Side-chain substitutions in a nanobody against a WH1 domain-containing protein

The target was a WH1 domain-containing protein from Agaricineae, possibly a single domain of it, and the binder was a nanobody (VHH) of 120 residues. All structures and binding outcomes described here are computational predictions, not experimental measurements. Residues are numbered sequentially along each chain, not by an antibody scheme.

Target sequence: MPSTSTLSDDEKAKIKSAIPTPKNKVHFGALARIYYAYPQPTKWSYAGLQGALVFSQSNQDNSFHFQMVDLDGTRGVIWDHELYEGLEFNQDRAFFLSFAGDACMIGFVFADESEAKTFFKKVKAKRNNKGSKPKSEKKKVSKGGIDKSMISAPKAGVLIRHGQHF

Starting nanobody sequence: QVQLVESGGGLVQAGGSLRLSCAASGSTENIGSMGWYRQAPGKQREVVATSLFGGRTNYADSVKGRFTISRDNDKNTVDLQMNNLKPEDTADYYCRAEELSPGEEPYTYWGQGTQVTVSS

Predicted complex (target, then binder):
Amino acid sequence: MPSTSTLSDDEKAKIKSAIPTPKNKVHFGALARIYYAYPQPTKWSYAGLQGALVFSQSNQDNSFHFQMVDLDGTRGVIWDHELYEGLEFNQDRAFFLSFAGDACMIGFVFADESEAKTFFKKVKAKRNNKGSKPKSEKKKVSKGGIDKSMISAPKAGVLIRHGQHF
Amino acid sequence: QVQLVESGGGLVQAGGSLRLSCAASGSTENIGSMGWYRQAPGKQREVVATSLFGGRTNYADSVKGRFTISRDNDKNTVDLQMNNLKPEDTADYYCRAEELSPGEEPYTYWGQGTQVTVSS
Repeated sequence: MPSTSTLSDDEKAKIKSAIPTPKNKVHFGALARIYYAYPQPTKWSYAGLQGALVFSQSNQDNSFHFQMVDLDGTRGVIWDHELYEGLEFNQDRAFFLSFAGDACMIGFVFADESEAKTFFKKVKAKRNNKGSKPKSEKKKVSKGGIDKSMISAPKAGVLIRHGQHF
Repeated sequence: QVQLVESGGGLVQAGGSLRLSCAASGSTENIGSMGWYRQAPGKQREVVATSLFGGRTNYADSVKGRFTISRDNDKNTVDLQMNNLKPEDTADYYCRAEELSPGEEPYTYWGQGTQVTVSS
């Protein structure tokens, strides 16, 4: 796991505990907050989630994930979003990355701009490299061309749909 | 948009302790880092300690082991516990906050400062 300047050794240990090898591979992690463009798709709202944002890969099926690991306690992974094929990952600002989620645009605010840049590069590299396989058609409804009706529909509890239940 | 108000400064004997507090008000939801800086007469303003949201703290070498920064994100406060104070810690202490909003460029806010005097 690459070293990050915003996470302590104890916090990096929390990542390793929450997302253990050999079942997973952690490509990078950094301190971040999660934002949703919801209920208005043109306004970013803080989702109330902050911690170690991790770009990881499951060794079972080679799927890629954005996962947030709790740094305030011991809850482990408190948010998870699988990367779908064709996901357009954007760097809107030096500290801010975004993509289209299942129900709305999702954004990441990083505490450190150089880590945001590294996170972005790691994601772009893995999405375009030889380890990424064409997958048979699955329920990957969160492709980059997300249906506008899905963006406009989230109700109470929409945060749970974008992360793991906890 | 964000206002920072420091408190807790004053006169203290060498070896003593002080606790500084900084409260942020206004549109505080996007504050990223908060921290304490100081400026002694005739010197440049220097970082003392910083606290990132949800995580890491950093200290100037001259204060490590003596100063402790703590942050309460619910109250939007950042405190600096200063122990074993030395005359060279005498300075104006300023609270700093950096706003990282998805829709805007980063922005830095400063408080007006609180004076700490450490008598020998």

The starting design sat on the target with all three CDR loops. In CDR1, Asn30 hydrogen-bonded to target Tyr35, and the backbone of Ile31 to target Arg33. In CDR2, Leu52 and Phe53 lay against the strand surface around target Leu31, while Arg56 rested on target Thr6. In CDR3, Leu100, Pro102 and Pro106 covered a largely aromatic patch formed by target Tyr35, Trp44, Phe95, Phe96 and Val109, and residues 103 to 105 made polar contacts with target Arg93. Framework Arg71 lay near the like charge of target Arg33. This design served as the first lead, and each variant was made from, and compared with, the current lead.

Variant 1. F53W made the nanobody far less likely to bind, by the model. Phe53 had packed against target Leu31, Ala32, Arg33, Gln50, Phe110 and Ala111, but with tryptophan no reliable binding arrangement emerged. The larger ring may have been hard to accommodate alongside the neighbouring residues of this design. Phe53 was retained.

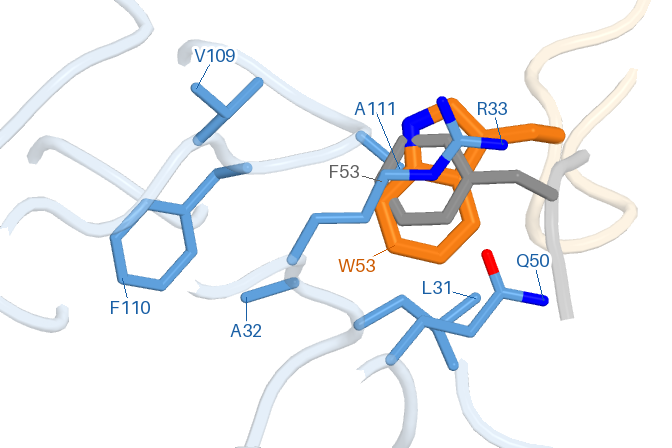
F53W beside target Leu31, Ala32, Arg33 and Ala111, with the old side chain gray, the new one orange and target residues blue. Only one of the repeated predictions is pictured each time, with dashes for its possible hydrogen bonds; the text goes by what most predictions agree on, which may be fewer bonds.

Variant 2. With S101D/E105D, the model judged binding more likely. Asp105 preserved the salt bridge that Glu105 had made with target Arg93. Ser101 had only grazed target Phe95, and Asp101 grazed both Phe95 and Arg93. Extra negative charge near the arginine, or a shorter and less mobile bridging side chain, could have helped, but the two effects were not separated. The variant became the current lead.

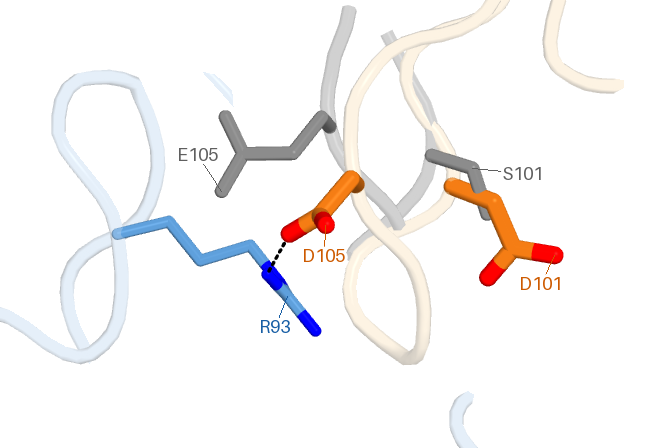
S101D/E105D with target Arg93.

Variant 3. F53Q sharply lowered the modelled likelihood of binding. Phe53 had lain across target Leu31, Ala32, Arg33, Phe110 and Ala111, whereas the glutamine variant could not be placed with confidence. A flexible, polar amide was probably a poor replacement for a flat ring on this largely nonpolar surface. The substitution was dropped.

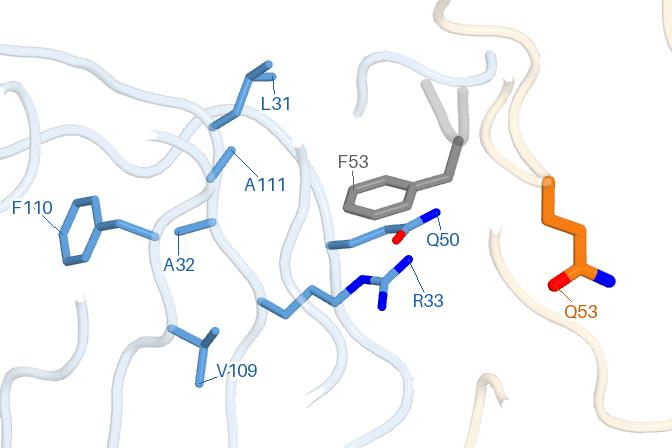
F53Q at the target surface around Leu31, Arg33, Phe110 and Ala111.

Variant 4. The G103D variant was more likely to bind, according to the model. Gly103 had offered only a backbone hydrogen bond to target Arg93. Aspartate reached a neighbouring target loop, packing against Lys43 and Trp44 and hydrogen-bonding to the Trp44 backbone. A short carboxylate is well suited to accepting a bond from a backbone amide, and this added anchor plausibly explained the gain. Asp103 was carried forward.

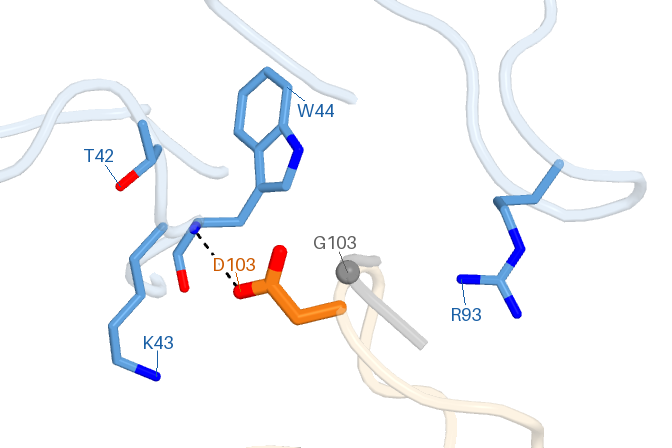
G103D near target Thr42, Lys43, Trp44 and Arg93.

Variant 5. G55I raised the predicted chance of binding. Gly55 had made only glancing contact with target Glu11, while isoleucine packed against target Leu31, Gln50 and Leu71. Elsewhere, binder Glu29 gained packing and a hydrogen bond with target Tyr46, and binder Phe53 exchanged its packing on target Gln50 for a backbone hydrogen bond. The benefit may have come from covering the two leucines, from the wider adjustment, or from both. This design became the current lead.

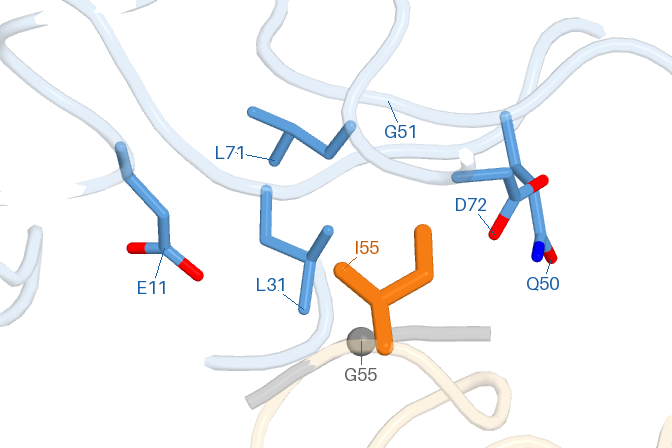
G55I near target Leu31, Gln50 and Leu71, with the old binder laid onto the new pose.

Variant 6. D101Y left the design less likely to bind in the model. Asp101 had only brushed target Arg93 and Phe95, whereas tyrosine packed on target Trp44 and hydrogen-bonded to its backbone. However, binder Glu29 lost its hydrogen bond to target Tyr46, Arg56 its packing on target Thr6, and Leu100 its packing on target Phe95. The bulky ring seemed to make its own contacts at the expense of all three loops. Asp101 stayed.

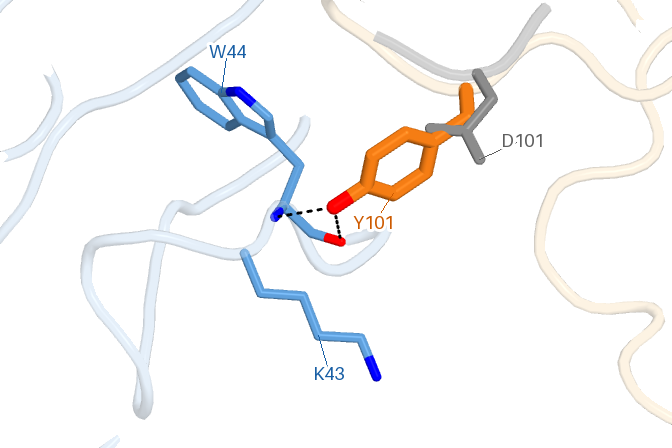
D101Y beside target Lys43 and Trp44.

Variant 7. For N30L/I55R, predicted binding became much less likely. Leu30 packed on target Tyr35 but could not supply the hydrogen bond of Asn30. Arg55 still touched target Leu31 and Leu71, adding salt bridges to target Glu11 and Asp72 and a hydrogen bond to the Leu71 backbone. Meanwhile, binder Leu100 and Pro106 lost contact with target Phe95, and Pro102 with target Val109. The new salt bridges apparently could not offset these losses, although neither substitution could be blamed alone. Both were discarded.

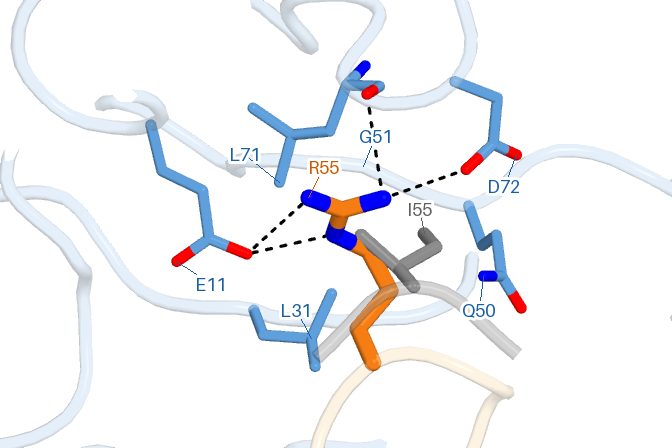
I55R among target Glu11, Leu31, Leu71 and Asp72.

Variant 8. The model rated R56V/L100M less likely to bind. In the current lead, Arg56 hydrogen-bonded to target Thr6, packed on Thr6 and Leu31, and formed salt bridges with target Glu11 and Glu115. Valine kept only the packing, while Met100 touched target Phe95 and Val109 just as leucine had. Binder Leu52 gained contact with target Thr6, and binder Glu29 stopped packing on target Tyr46. Losing the arginine's polar contacts was the more evident explanation, though methionine may have contributed. The lead was unchanged.

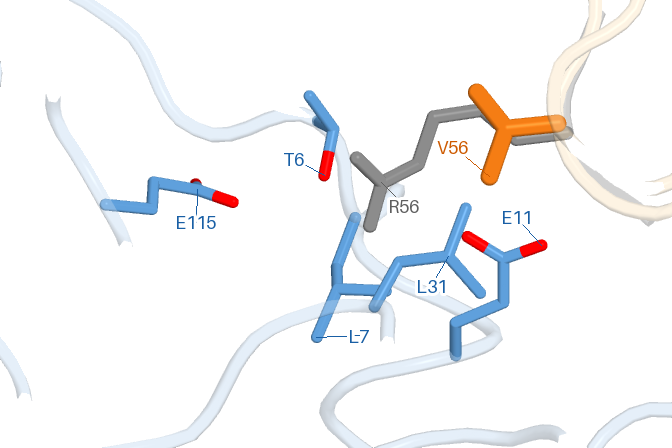
R56V near target Thr6, Glu11, Leu31 and Glu115.

Variant 9. L52N/F53W was more likely to bind, by the model. Asn52 kept the contact of Leu52 with target Ala111 but gave up target Leu31. Trp53 retained the contacts of Phe53 and extended to target Val109. The gain came despite the loss of two links, from binder Ile31 to target Arg33 and from binder Arg56 to target Glu11. Tryptophan had fared very badly in variant 1, so its effect appeared to depend on context: Asn52 may have made room, or the substitutions adopted since then may have altered the fit. The pair entered the current lead.

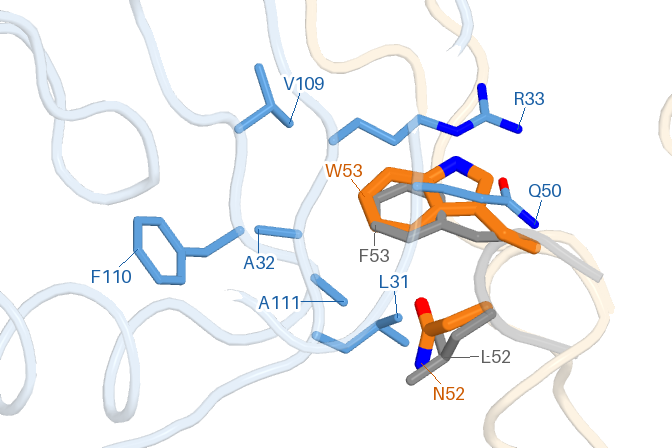
L52N/F53W against target Leu31, Arg33, Val109 and Ala111.

Variant 10. R56F caused a steep fall in the computed likelihood of binding. Arg56 had combined packing on target Thr6 and Leu31 with a hydrogen bond to Thr6 and a salt bridge to target Glu115. With phenylalanine, the model found no convincing complex. Like valine, the ring could supply neither polar interaction, suggesting that nonpolar contact alone was insufficient here. Arg56 was kept.

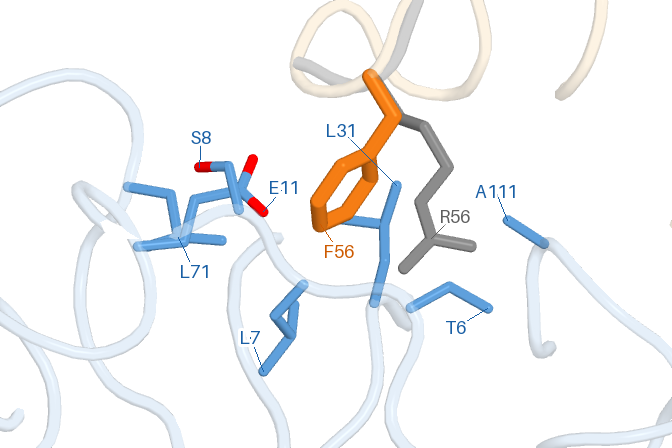
R56F near target Thr6, Glu11 and Leu31, with the variant laid onto the earlier design's pose.

Variant 11. With E104P, the nanobody was far less likely to bind, as modelled. Glu104 had hydrogen-bonded to target Arg93 through its backbone, and the proline variant had no dependable placement. Proline lacks an amide hydrogen and restricts backbone angles, so it may have disrupted the loop shape that presented this stretch to the arginine. It was not adopted.

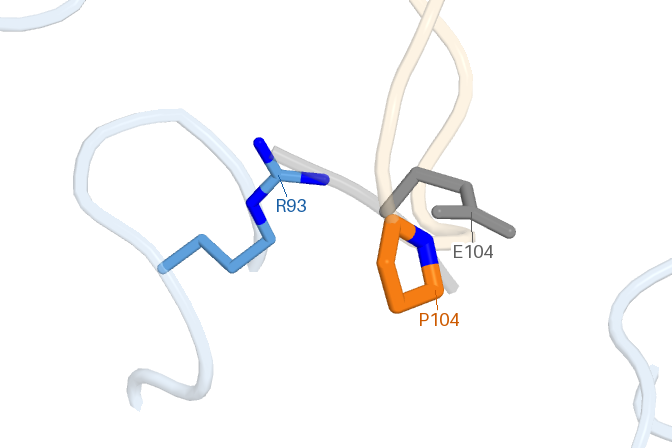
E104P beside target Arg93.

Variant 12. W53I greatly reduced the predicted chance of binding. Isoleucine kept most of the tryptophan's target partners and packed on Gln50, but did not reach Val109. Binder Glu29 and Ile31 gained backbone hydrogen bonds to target Arg33, and binder Arg56 bonded to the backbone of target Thr6, while binder Asp103 lost its bond to target Arg93. These exchanges hardly explained so large a decline, but a branched side chain may have covered the surface less fully than a broad ring. Trp53 remained.

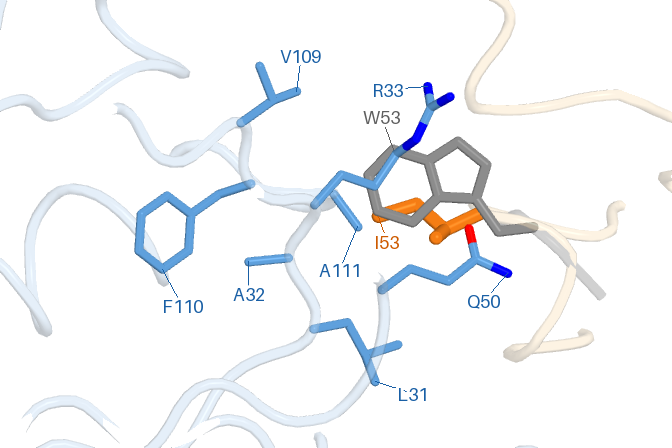
W53I against target Leu31, Arg33, Gln50, Val109 and Ala111.

Variant 13. By the model, E29M/P102L was much less likely to bind. Glu29 had packed on target Tyr46 and hydrogen-bonded to its backbone. Pro102 had nestled among target Tyr35, Trp44, Phe96 and Val109, with a backbone hydrogen bond to target Arg93. The variant could not be positioned reliably. Loss of either the carboxylate or the rigid ring could have been responsible, and neither substitution was kept.

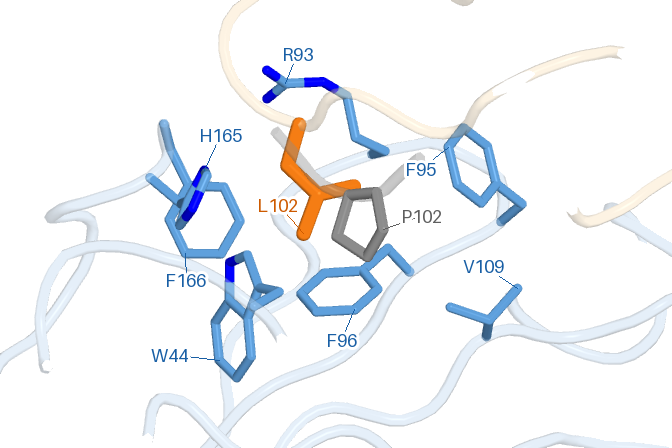
P102L near target Trp44, Arg93, Phe95, Phe96 and Val109.

Variant 14. I55G/E104S was about as likely to bind as the current lead, in the model. Ser104 preserved the backbone hydrogen bond to target Arg93, but Gly55 gave up the packing on target Leu31, Gln50 and Leu71. Binder Glu29 and Trp53 lost their hydrogen bonds to target Tyr46 and Gln50, and binder Asn52 left target Ala111, while binder Ile31 regained its bond to target Arg33. The contacts did not explain the even result. Ile55 may have mattered less in this background, or serine may have compensated. The lead stood.

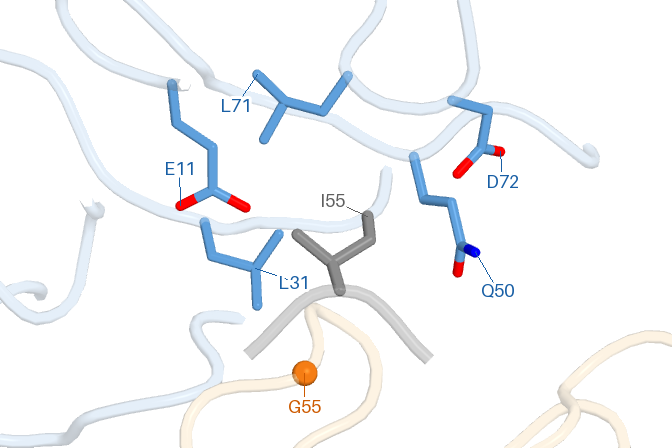
I55G near target Leu31, Gln50 and Leu71.

Variant 15. I55L/L100S made binding far less likely in the prediction. Leu55 kept the isoleucine's contacts and added target Asp72. Ser100 still touched target Phe95 but, unlike leucine, not Val109. Binder Arg56 switched its salt bridge from target Glu115 to Glu11 and bonded to the backbone of target Thr6. A small polar residue on the hydrophobic patch was the likelier cause, though it was not tested alone. Both substitutions were set aside.

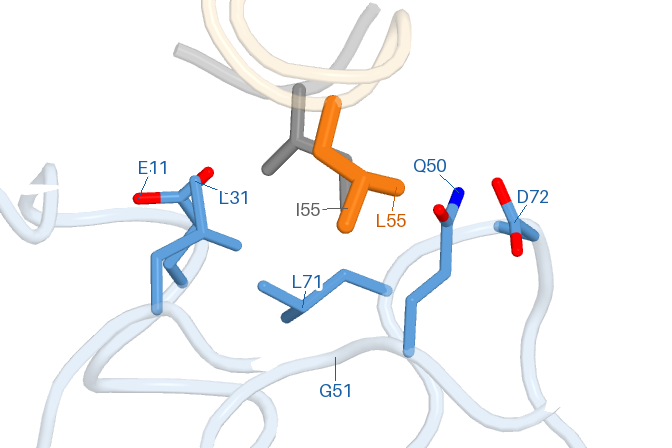
I55L among target Leu31, Gln50, Leu71 and Asp72.

Variant 16. E104Q left the modelled likelihood of binding essentially unchanged. Glutamine made the same backbone hydrogen bond to target Arg93 as glutamate. Together with the serine and proline variants, this suggested that backbone geometry mattered more here than charge. Glu104 was retained.

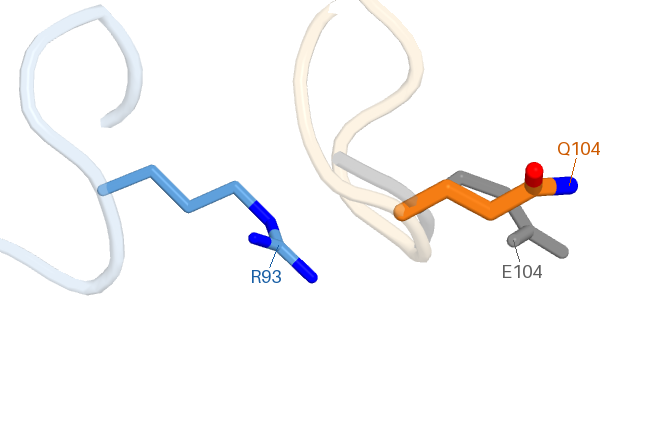
E104Q beside target Arg93.

Variant 17. The P102E variant was far less likely to bind, according to the model. Pro102 had packed against target Tyr35, Trp44, Phe96 and Val109, whereas glutamate yielded no credible complex. Burying a charge among these residues would be costly. Since the variant carrying leucine had also fared very badly, the proline's compact, rigid shape probably mattered too. Pro102 stayed.

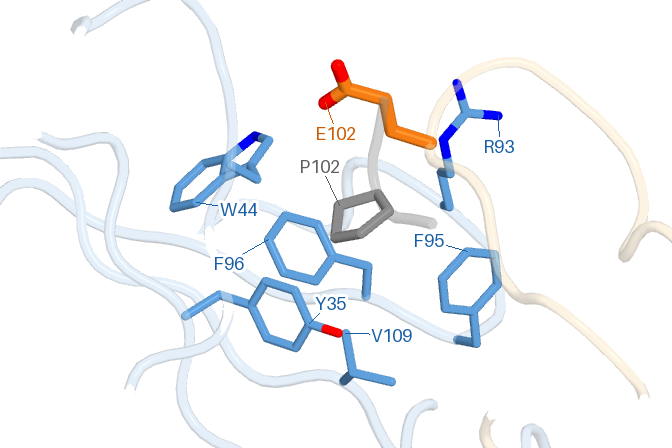
P102E near target Tyr35, Trp44, Phe96 and Val109, with the variant laid onto the earlier design's pose.

The best design overall was variant 9, which carried L52N/F53W/G55I/S101D/G103D/E105D. By the model, it was far more likely to bind than the starting nanobody, and its interface was predicted with confidence.

Final nanobody sequence: QVQLVESGGGLVQAGGSLRLSCAASGSTENIGSMGWYRQAPGKQREVVATSNWGIRTNYADSVKGRFTISRDNDKNTVDLQMNNLKPEDTADYYCRAEELDPDEDPYTYWGQGTQVTVSS

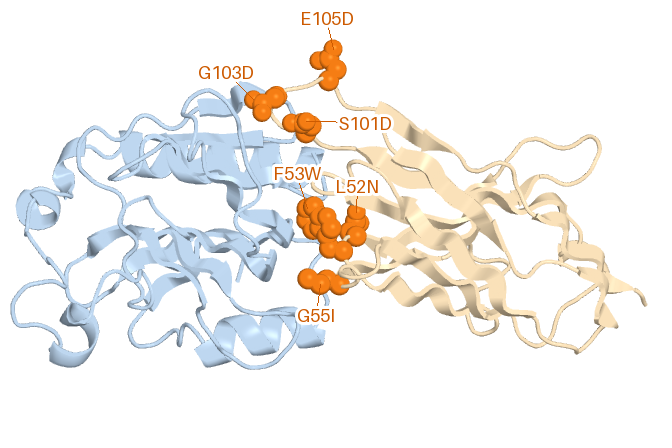
The whole final complex, with the target pale blue, the binder pale orange and side chains that differ from the start as orange spheres.

For this target, the predictions favored two packed regions edged by polar contacts. In CDR3, they favored proline at 102 among the target's aromatic residues and, less certainly, leucine at 100 over target Phe95 and Val109. Short acidic side chains suited the rest of that loop, with Asp103 reaching the backbone of target Trp44 and Asp105, adopted together with Asp101, pairing with target Arg93. Position 104 tolerated several polar residues.

In CDR2, the predictions favored an aromatic ring at 53 over target Leu31 to Arg33, with tryptophan succeeding in a later design that also carried Asn52. They favored arginine at 56, beside target Thr6 and Glu115. Isoleucine at 55 helped when introduced, although it was not clearly essential later. In CDR1, Glu29 and Asn30 supplied hydrogen bonds to target Tyr46 and Tyr35, but neither was varied alone.

The predictions argued against non-aromatic residues at 53, nonpolar residues at 56, a bulky ring at 101, replacement of Pro102 and proline at 104. They also disfavored substitutions that gained local contacts while loosening the hold of CDR3 on the target's aromatic patch.